Trials of a Nanobody Against the DNA-Binding Domain of Streptomyces LexA

The target was the DNA-binding domain of the LexA repressor from Streptomyces; LexA proteins hold DNA-damage response genes in check. The site posed a mixed chemical problem. Greasy side chains (V6, V7, L15, I22, L56 and L58) lay close to charged ones (E12, R16 and R19), and glycine-containing loops offered backbone rather than side chains. A binder had to cover the first group, tolerate the second and fit closely against the third.

Target sequence: MSRDGVVSPRQESILRVIRNSIIDCGEGPTVRQIGGRVGLPSTSSVVYQLGRLEGLGLISRSCRRWRSCRLGT

The binder was a nanobody of 116 residues, numbered here sequentially along the chain.

Starting sequence: EVQLVESGGGQVETGGSLRLSCQASGSLSDLFAMAWFRQRPGKEREFVATINIGIDKLTYGSSVKGRFTISRDNAKSTVYLQMNSLKPEDTAVYYCYAIGERGLSWGQGTQVTVSS

This is the structural model for those sequences.
Amino acid sequence: MSRDGVVSPRQESILRVIRNSIIDCGEGPTVRQIGGRVGLPSTSSVVYQLGRLEGLGLISRSCRRWRSCRLGT
Amino acid sequence: EVQLVESGGGQVETGGSLRLSCQASGSLSDLFAMAWFRQRPGKEREFVATINIGIDKLTYGSSVKGRFTISRDNAKSTVYLQMNSLKPEDTAVYYCYAIGERGLSWGQGTQVTVSS
């Protein structure tokens, strides 16, 4: 019970949205698409969580070979 | 789904070393990242280290930087956590985590106990 710390259920939902977008479309989703799909109330909430996941090394915007890989363009 | 099998946990004295292994089913090549997390009794799970497979980038938590090294062996489909200069505060259950084309997966955890 309580908050999970890392990786939280919300963070896992974000990772799944990113994975699915890369697999289905060949590129990562926009911040707005992530927010809509995981039910976060604002884009600033999404950006906060993406920064946390990037800090863990689980996603990276420097991965341009993968067409903006896990964070979108 | 990726199956993860952890090994190498155990008891070691302060200042000692231990190497954890996490073997993934199938090839590492379809993974985006593999990581280690740990959970001390009564505490939330915390970040230890990640290897980003696509760009071969390593990321470490501040409490382990300089003491722990994450690495991989593609032929064995295995990621390692070399833990040096161990301290009692490193006592925890260590979990392997993977994210990639086959989904997101956690290992079962392996206990590391550092005695003083």

In the starting model, CDR1 placed F32 on target R19 and I22, and A33 on L58. In CDR2, the T50 side chain hydrogen-bonded to the backbone of L56, while T59 lay on L56 and G57. CDR3 supplied Y97, I99 and L104 around L15, and the backbones of G100 and E101 hydrogen-bonded to R19. Framework residues F37, F47 and W106 completed the contact.

Structures and effects on binding alike were computed, by a structure prediction model and its scoring of the interface, and nothing was measured. Each trial was compared with the parent, the best design so far; a variant replaced the parent only if it ranked better.

1. The first trial combined F32H/A33D/I55T/I99F. Computed binding went far down, and the parent stayed. F32 had covered target R19 and I22, A33 had touched L58, I99 had rested on L15, and I55 had only brushed S60. The model could not place the variant with confidence, so no new contacts could be read. A likely contributor was D33, which put a charge beside greasy L58, but the four changes were not separated.

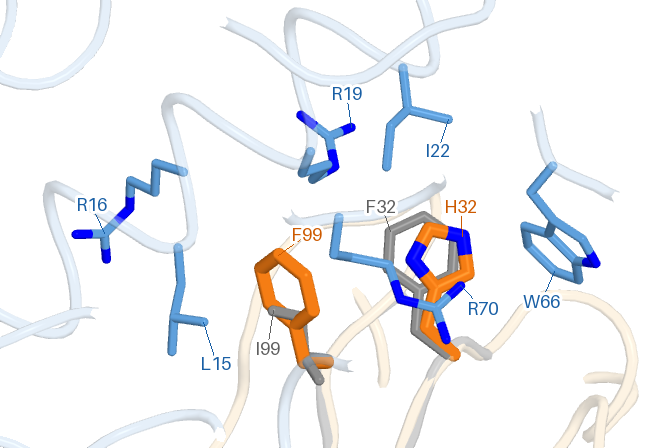
Binder substitutions F32H and I99F near target L15, R16, R19 and I22, laid onto the parent's pose, with the old side chains gray, the new ones orange and the target's residues blue. Here and below, any dashes link polar atoms that lie close in one sampled model; the discussion ignores those that don't recur across predictions.

2. N52R/Y97P/R102N/L104N came next, and the variant ranked far worse than the parent, which was kept. Y97 had covered target V7, L15 and L58, while L104 had lain on E12, L15 and R16; N52 and R102 had made only light contacts. The predicted placement became unreliable. Two large side chains over L15 had been lost together, which probably hurt, though no single substitution can be blamed.

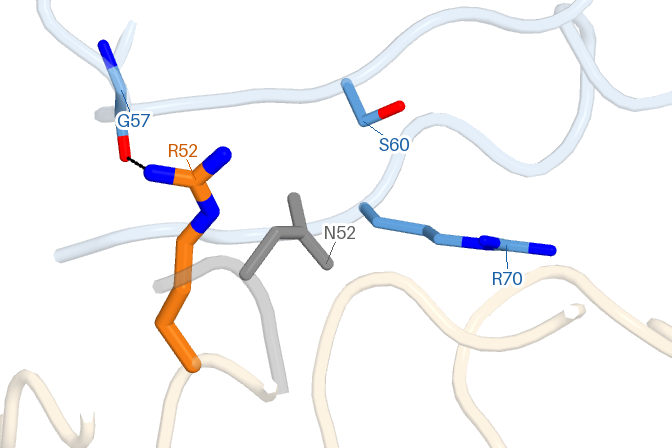
The N52R substitution in the binder, with target G57, S60 and R70.

3. G103S was tried alone. Predicted binding was far weaker, so the parent remained. G103, in CDR3, had sat lightly against target R19, next to the backbone hydrogen bonds from G100 and E101. With serine there, the model no longer settled on a dependable pose. Serine is small, so the inference is that this spot had little room for any side chain.

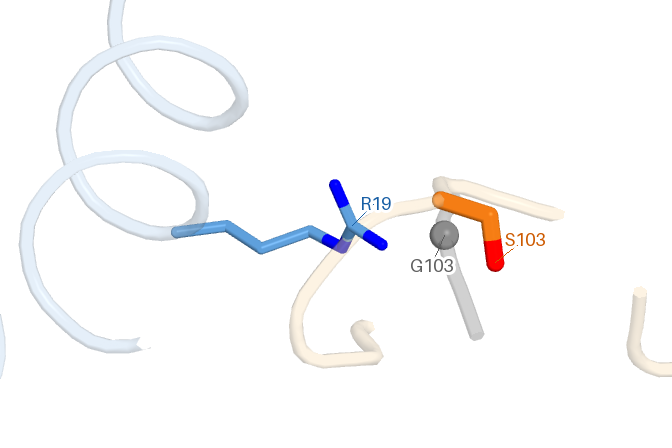
The G103S substitution in the binder beside target R19, laid onto the parent's pose.

4. E101R was also a single substitution. The variant ranked better and became the new parent. Residue 101 kept its backbone hydrogen bond to target R19, which does not depend on the side chain. Elsewhere, the E44 side chain gained a hydrogen bond to the backbone of G5, and I99 reached L58 as well as L15. Charge alone would not have forecast this, since arginine replaced an acid near a basic residue, and the contacts do not fully explain the gain.

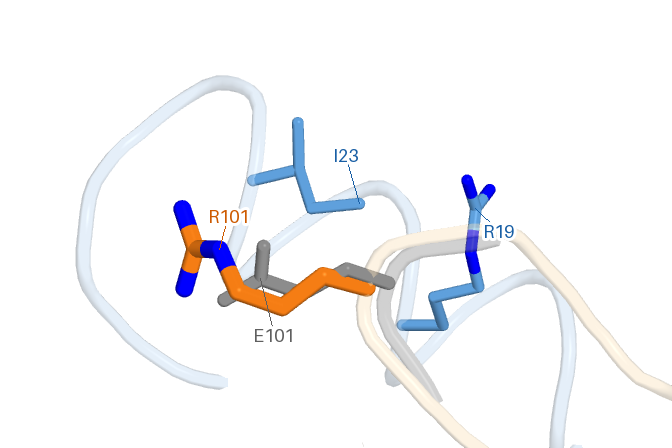
The E101R substitution in the binder, with target R19 and I23.

5. A33I/I55L/G100R/L104N was built on the new parent. It ranked far worse and was not carried forward. G100 had given a backbone hydrogen bond to target R19, and L104 had covered E12, L15 and R16; A33 and I55 had made slight contacts. No trustworthy pose emerged. Arginine at 100 would have brought bulk and positive charge close to R19, a plausible problem, but the loss of L104's greasy surface may have mattered as much.

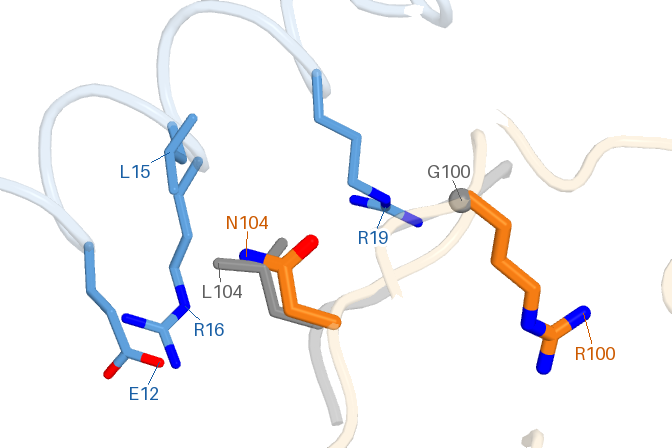
Binder substitutions G100R and L104N near target E12, L15, R16 and R19, laid onto the parent's pose.

6. The next group was N52S/I99V/R102W/G103Y. Computed binding fell steeply, and the parent stood. I99 had rested on target L15 and L58, while R102 and G103 had made passing contact with R19 and N52 with G57 and S60. The variant's pose was too uncertain to interpret. Tyrosine at 103 added far more bulk than the serine of trial 3, so crowding there is a reasonable suspicion, not a demonstrated cause.

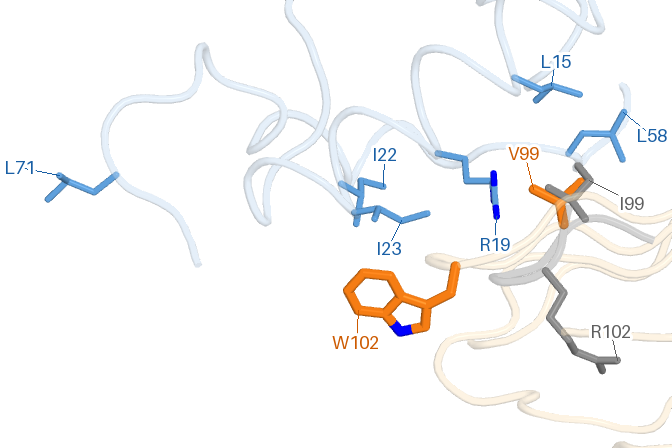
Binder substitutions I99V and R102W, with target L15, R19, I22 and L58.

7. Y97R changed one residue. Predicted binding was much weaker, and the parent was retained. Y97 had sat at the center of CDR3's greasy contact, covering target V7, L15 and L58. Its replacement left the model without a confident placement. The probable reason is polarity: arginine set a positive charge among three greasy side chains where an aromatic ring had been.

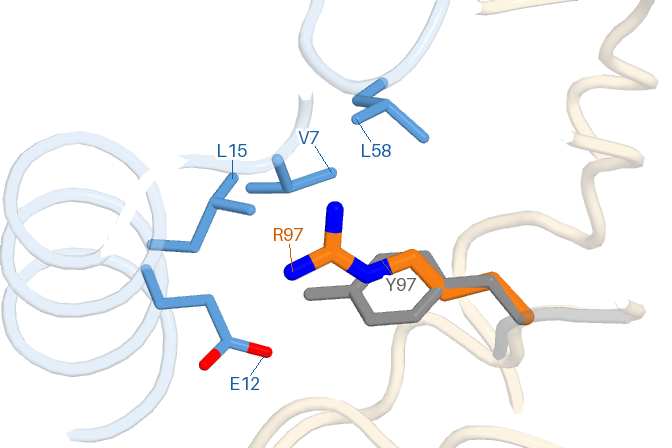
The Y97R substitution in the binder near target V7, E12, L15 and L58, laid onto the parent's pose.

8. K57R, again alone, left computed binding about level with the parent, which was not replaced. K57, in CDR2, had no steady contact with the target; R57 just grazed S60. Two contacts elsewhere disappeared: E44 with the backbone of G5, and Y97 with L58. Lysine and arginine are both long and positively charged, which fits the small effect at this edge position.

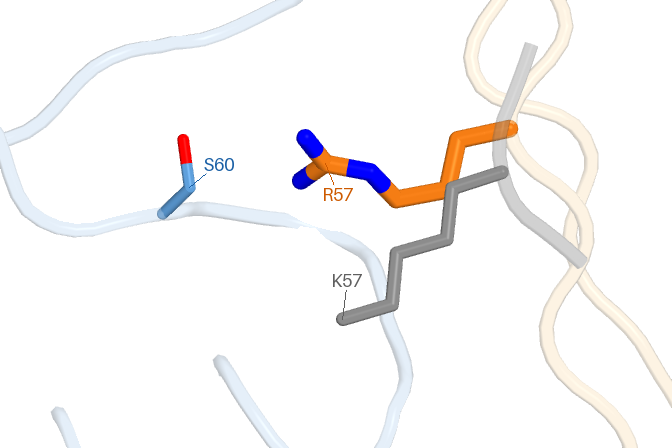
The K57R substitution in the binder, with target S60.

9. N52K was the single substitution in this trial. The variant ranked far worse, leaving the parent in place. N52, in CDR2, had lightly touched target G57 and S60. After the change, the model gave no pose worth reading. Asparagine is neutral and lysine charged, so an unpaired positive charge at this close-fitting loop may have been the difficulty.

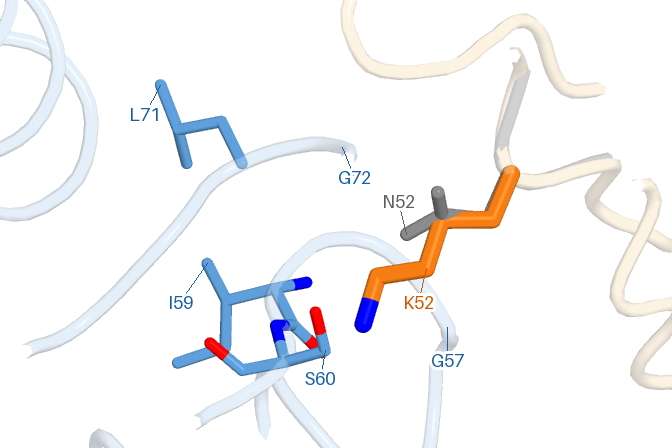
The N52K substitution in the binder near target G57, I59, S60 and L71, laid onto the parent's pose.

10. N52D/G54V/I99S/R102L followed. Computed binding went far down, with no change of parent. I99 had covered target L15 and L58, and serine offered little greasy surface in exchange. N52 and R102 had made only light contacts, and G54 none that was steady. The variant could not be placed reliably. The loss at 99 is a sensible partial explanation, but the grouping hides each residue's share.

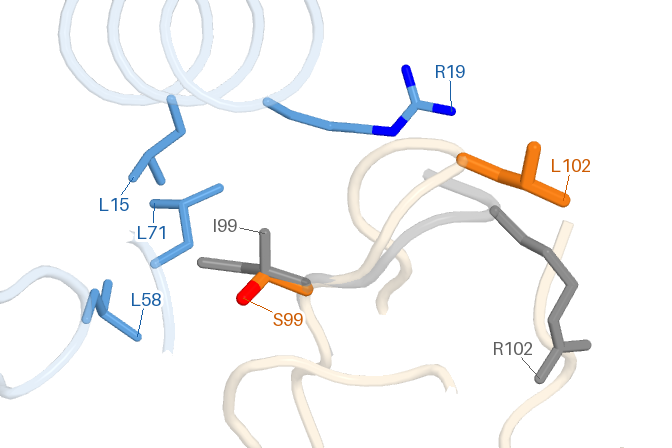
Binder substitutions I99S and R102L near target L15, R19, L58 and L71, laid onto the parent's pose.

11. A33S/T59Y/Y97I/G103A were introduced together. The variant ranked far worse, and the parent held. Y97 had covered target V7, L15 and L58; T59 had lain on L56 and G57; A33 and G103 had made lighter contacts. Again the pose was not dependable. Isoleucine kept position 97 greasy but gave up the aromatic ring, and alanine added a side chain at 103. Either could have contributed.

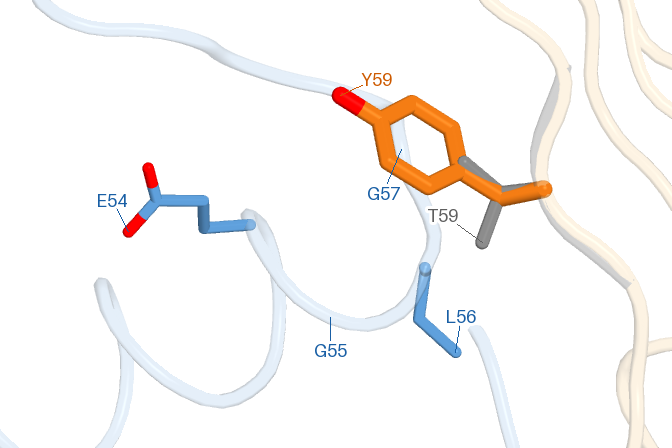
The T59Y substitution in the binder near target E54, G55, L56 and G57, laid onto the parent's pose.

12. This trial joined L31I/F32W/G54V/D56G. Predicted binding was stronger, and the variant became the parent. W32 covered target R19 and I22, where the previous phenylalanine had rested on R19 alone. Residues 31, 54 and 56 had no steady contact before or after, and I99 lost its contact with L58. Tryptophan's larger aromatic surface may have helped, but the other three substitutions cannot be ruled out.

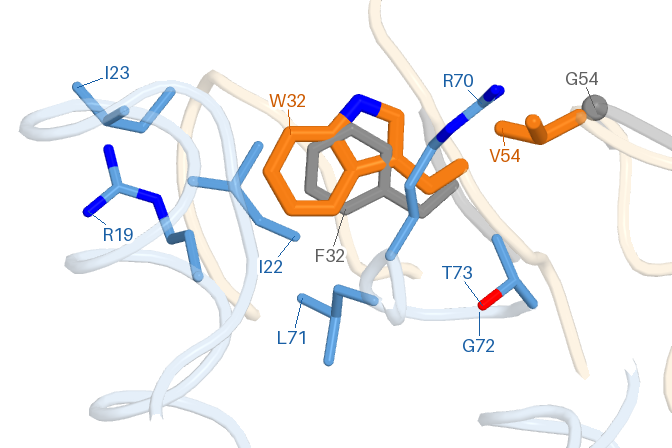
Binder substitutions F32W and G54V, with target R19, I22, I23 and L71.

13. G103W was tested by itself. The variant ranked far worse than the parent, which stayed. G103 had only brushed target R19. With tryptophan in its place, the prediction lost its confident fit. As with the much smaller serine of trial 3, lack of space for a side chain is the simplest inference.

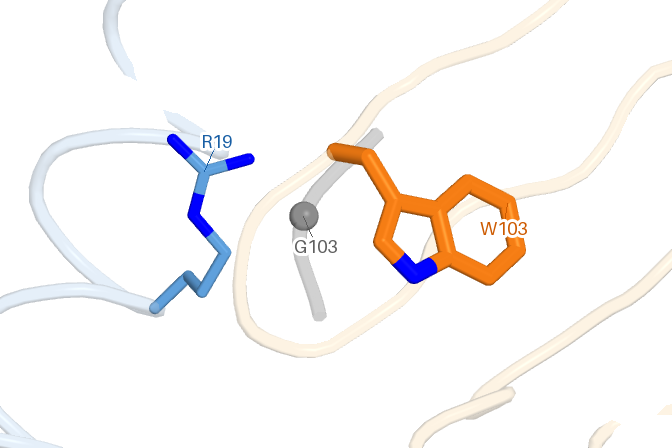
The G103W substitution in the binder, with target R19.

14. W32F/A33V/N52Q/G56D gave computed binding about equal to the parent's, and the parent was kept. F32 touched target R19, I22 and I23 only lightly, a looser contact than W32 had made. V33 stayed on L58, the Q52 side chain hydrogen-bonded to the backbone of G57, and I99 regained L58. Residue 56 still had no steady contact. The new contacts may have offset the looser one at 32. Unlike lysine in trial 9, glutamine was neutral.

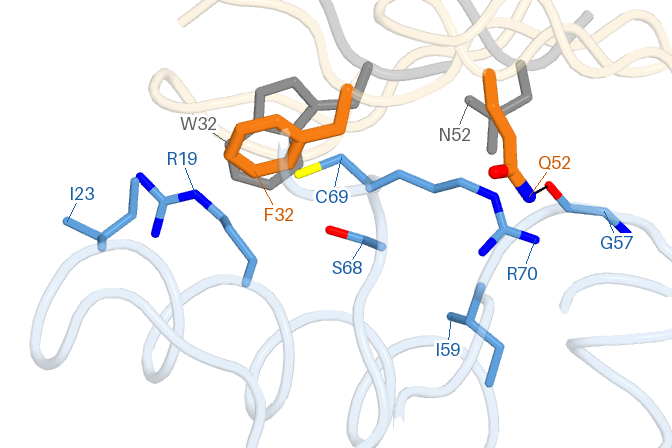
Binder substitutions W32F and N52Q, with target R19, I23, G57 and I59.

15. I55Q/T59Y/G103D/L104Q was the next combination. Computed binding dropped sharply, and the parent remained. L104 had covered target E12 and R16, T59 had rested on L56, and I55 and G103 had made slight contacts. No believable arrangement replaced them. Glutamine at 104 was more polar than leucine and aspartate put a side chain at 103, both plausible faults that this trial could not tell apart.

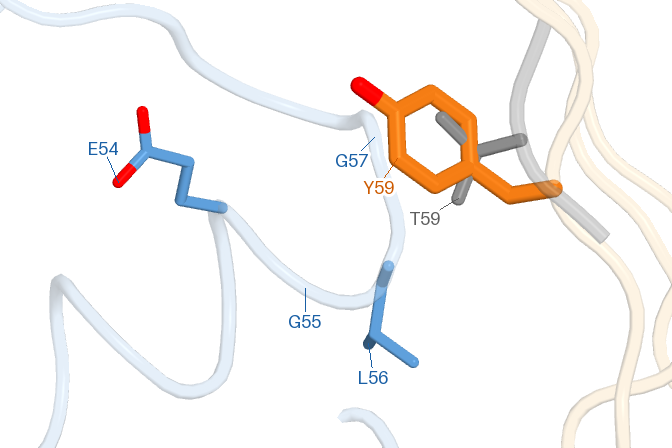
The T59Y substitution in the binder, with target E54, G55, L56 and G57.

16. W32S isolated position 32. Predicted binding was far weaker, so the parent was retained. Here the new contacts could be read: S32 lay against target L71 instead of R19 and I22, and R101 lost its contact with I23. Serine is small and polar, and probably could not replace the broad aromatic surface of tryptophan.

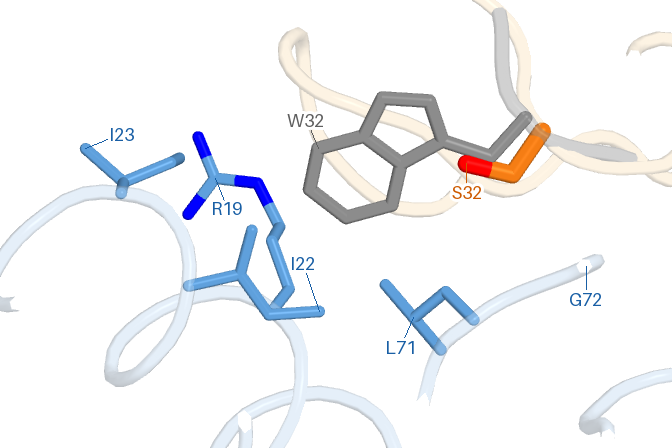
The W32S substitution in the binder, with target R19, I22, I23 and L71.

17. W32L/T50S/I55K/L104R were combined. The variant ranked far worse, and the parent was unchanged. W32 had covered target R19 and I22, the T50 side chain had hydrogen-bonded to the backbone of L56, and L104 had lain on E12 and R16. The model found no secure pose. Arginine at 104 brought positive charge near R16, a possible source of repulsion, but the other changes confound the reading.

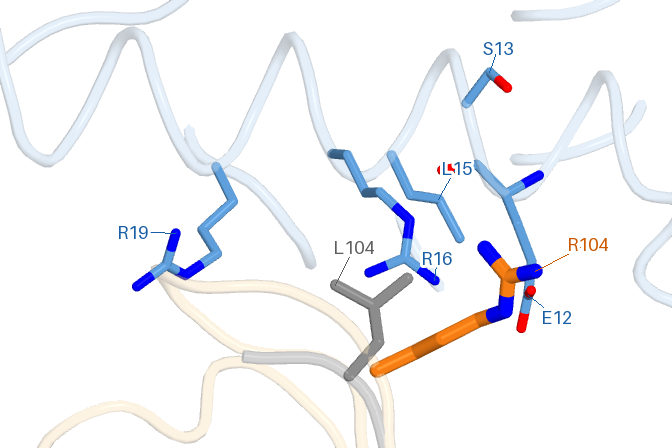
The L104R substitution in the binder near target E12, L15, R16 and R19, laid onto the parent's pose.

18. T50I/N52Q/T59D/R101K went in together. Computed binding went far down, and the parent stood. Isoleucine could not make the side-chain hydrogen bond that T50 had made to the backbone of target L56, and aspartate put a charge where T59 had rested on that same leucine. The pose was unreliable. N52Q had been tolerated within trial 14, so the trouble more likely lay elsewhere in the group.

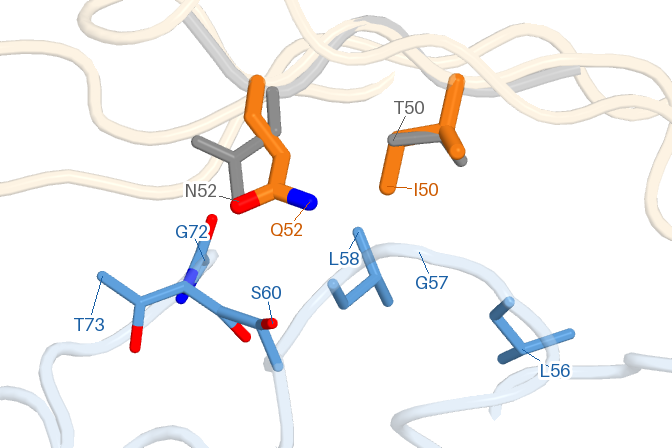
Binder substitutions T50I and N52Q near target L56, G57, L58 and S60, laid onto the parent's pose.

19. The last trial was N52K/T59W/Y97R/G100W. The variant ranked far worse, and the parent was kept. N52K and Y97R had each given that result alone in an earlier parent, so their charges probably contributed again. T59 had rested on target L56, and G100 had made a backbone hydrogen bond to R19; the effects of tryptophan at these two positions could not be separated.

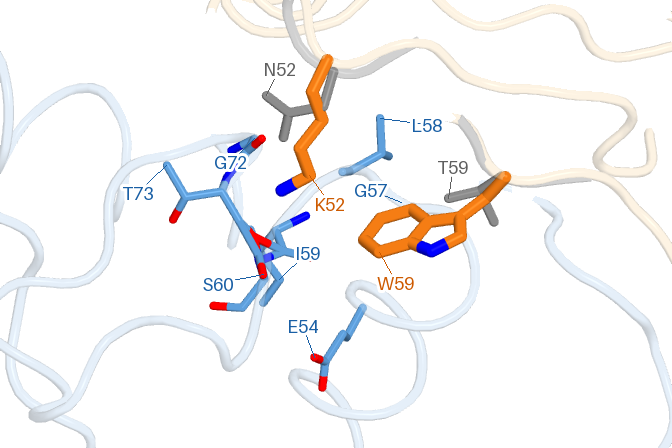
Binder substitutions N52K and T59W near target G57, L58, I59 and S60, laid onto the parent's pose.

The best design overall was the variant from trial 12, which carried E101R and L31I/F32W/G54V/D56G. It ranked far better than the starting design, and its predicted interface was modeled with moderate confidence.

Final sequence: EVQLVESGGGQVETGGSLRLSCQASGSLSDIWAMAWFRQRPGKEREFVATINIVIGKLTYGSSVKGRFTISRDNAKSTVYLQMNSLKPEDTAVYYCYAIGRRGLSWGQGTQVTVSS

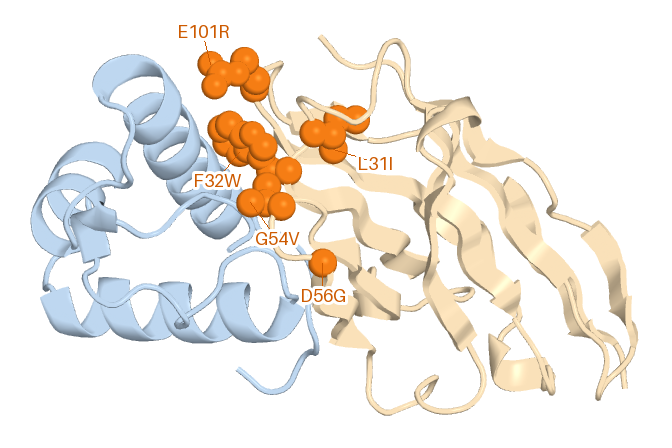
The whole final complex, with the target pale blue, the binder pale orange and the side chains that differ from the start shown as orange spheres.

What this target wants from a binder, as far as the predictions go, is a greasy, partly aromatic surface with neutral, compact loops around it. They favored a broad aromatic at 32 over target R19 and I22: serine alone was far worse, while phenylalanine held level in a group. They favored tyrosine at 97 over L15 and L58, and arginine there failed by itself. Glycine was favored at 103, where both serine and tryptophan failed singly. At 52 a neutral amide looked suitable, and lysine did not. Arginine was preferred to glutamate at 101, for reasons the contacts leave open.

Other lessons are less certain, because the substitutions came in groups. The predictions were consistent with keeping isoleucine at 99, leucine at 104, glycine at 100, and threonine at 50 and 59. Position 33 accepted valine in one group, whereas aspartate, serine and isoleucine appeared only in groups that failed. The framework contacts from F37, F47 and W106 were never varied. The main things to avoid were charge against the greasy patch and added side chains at G103.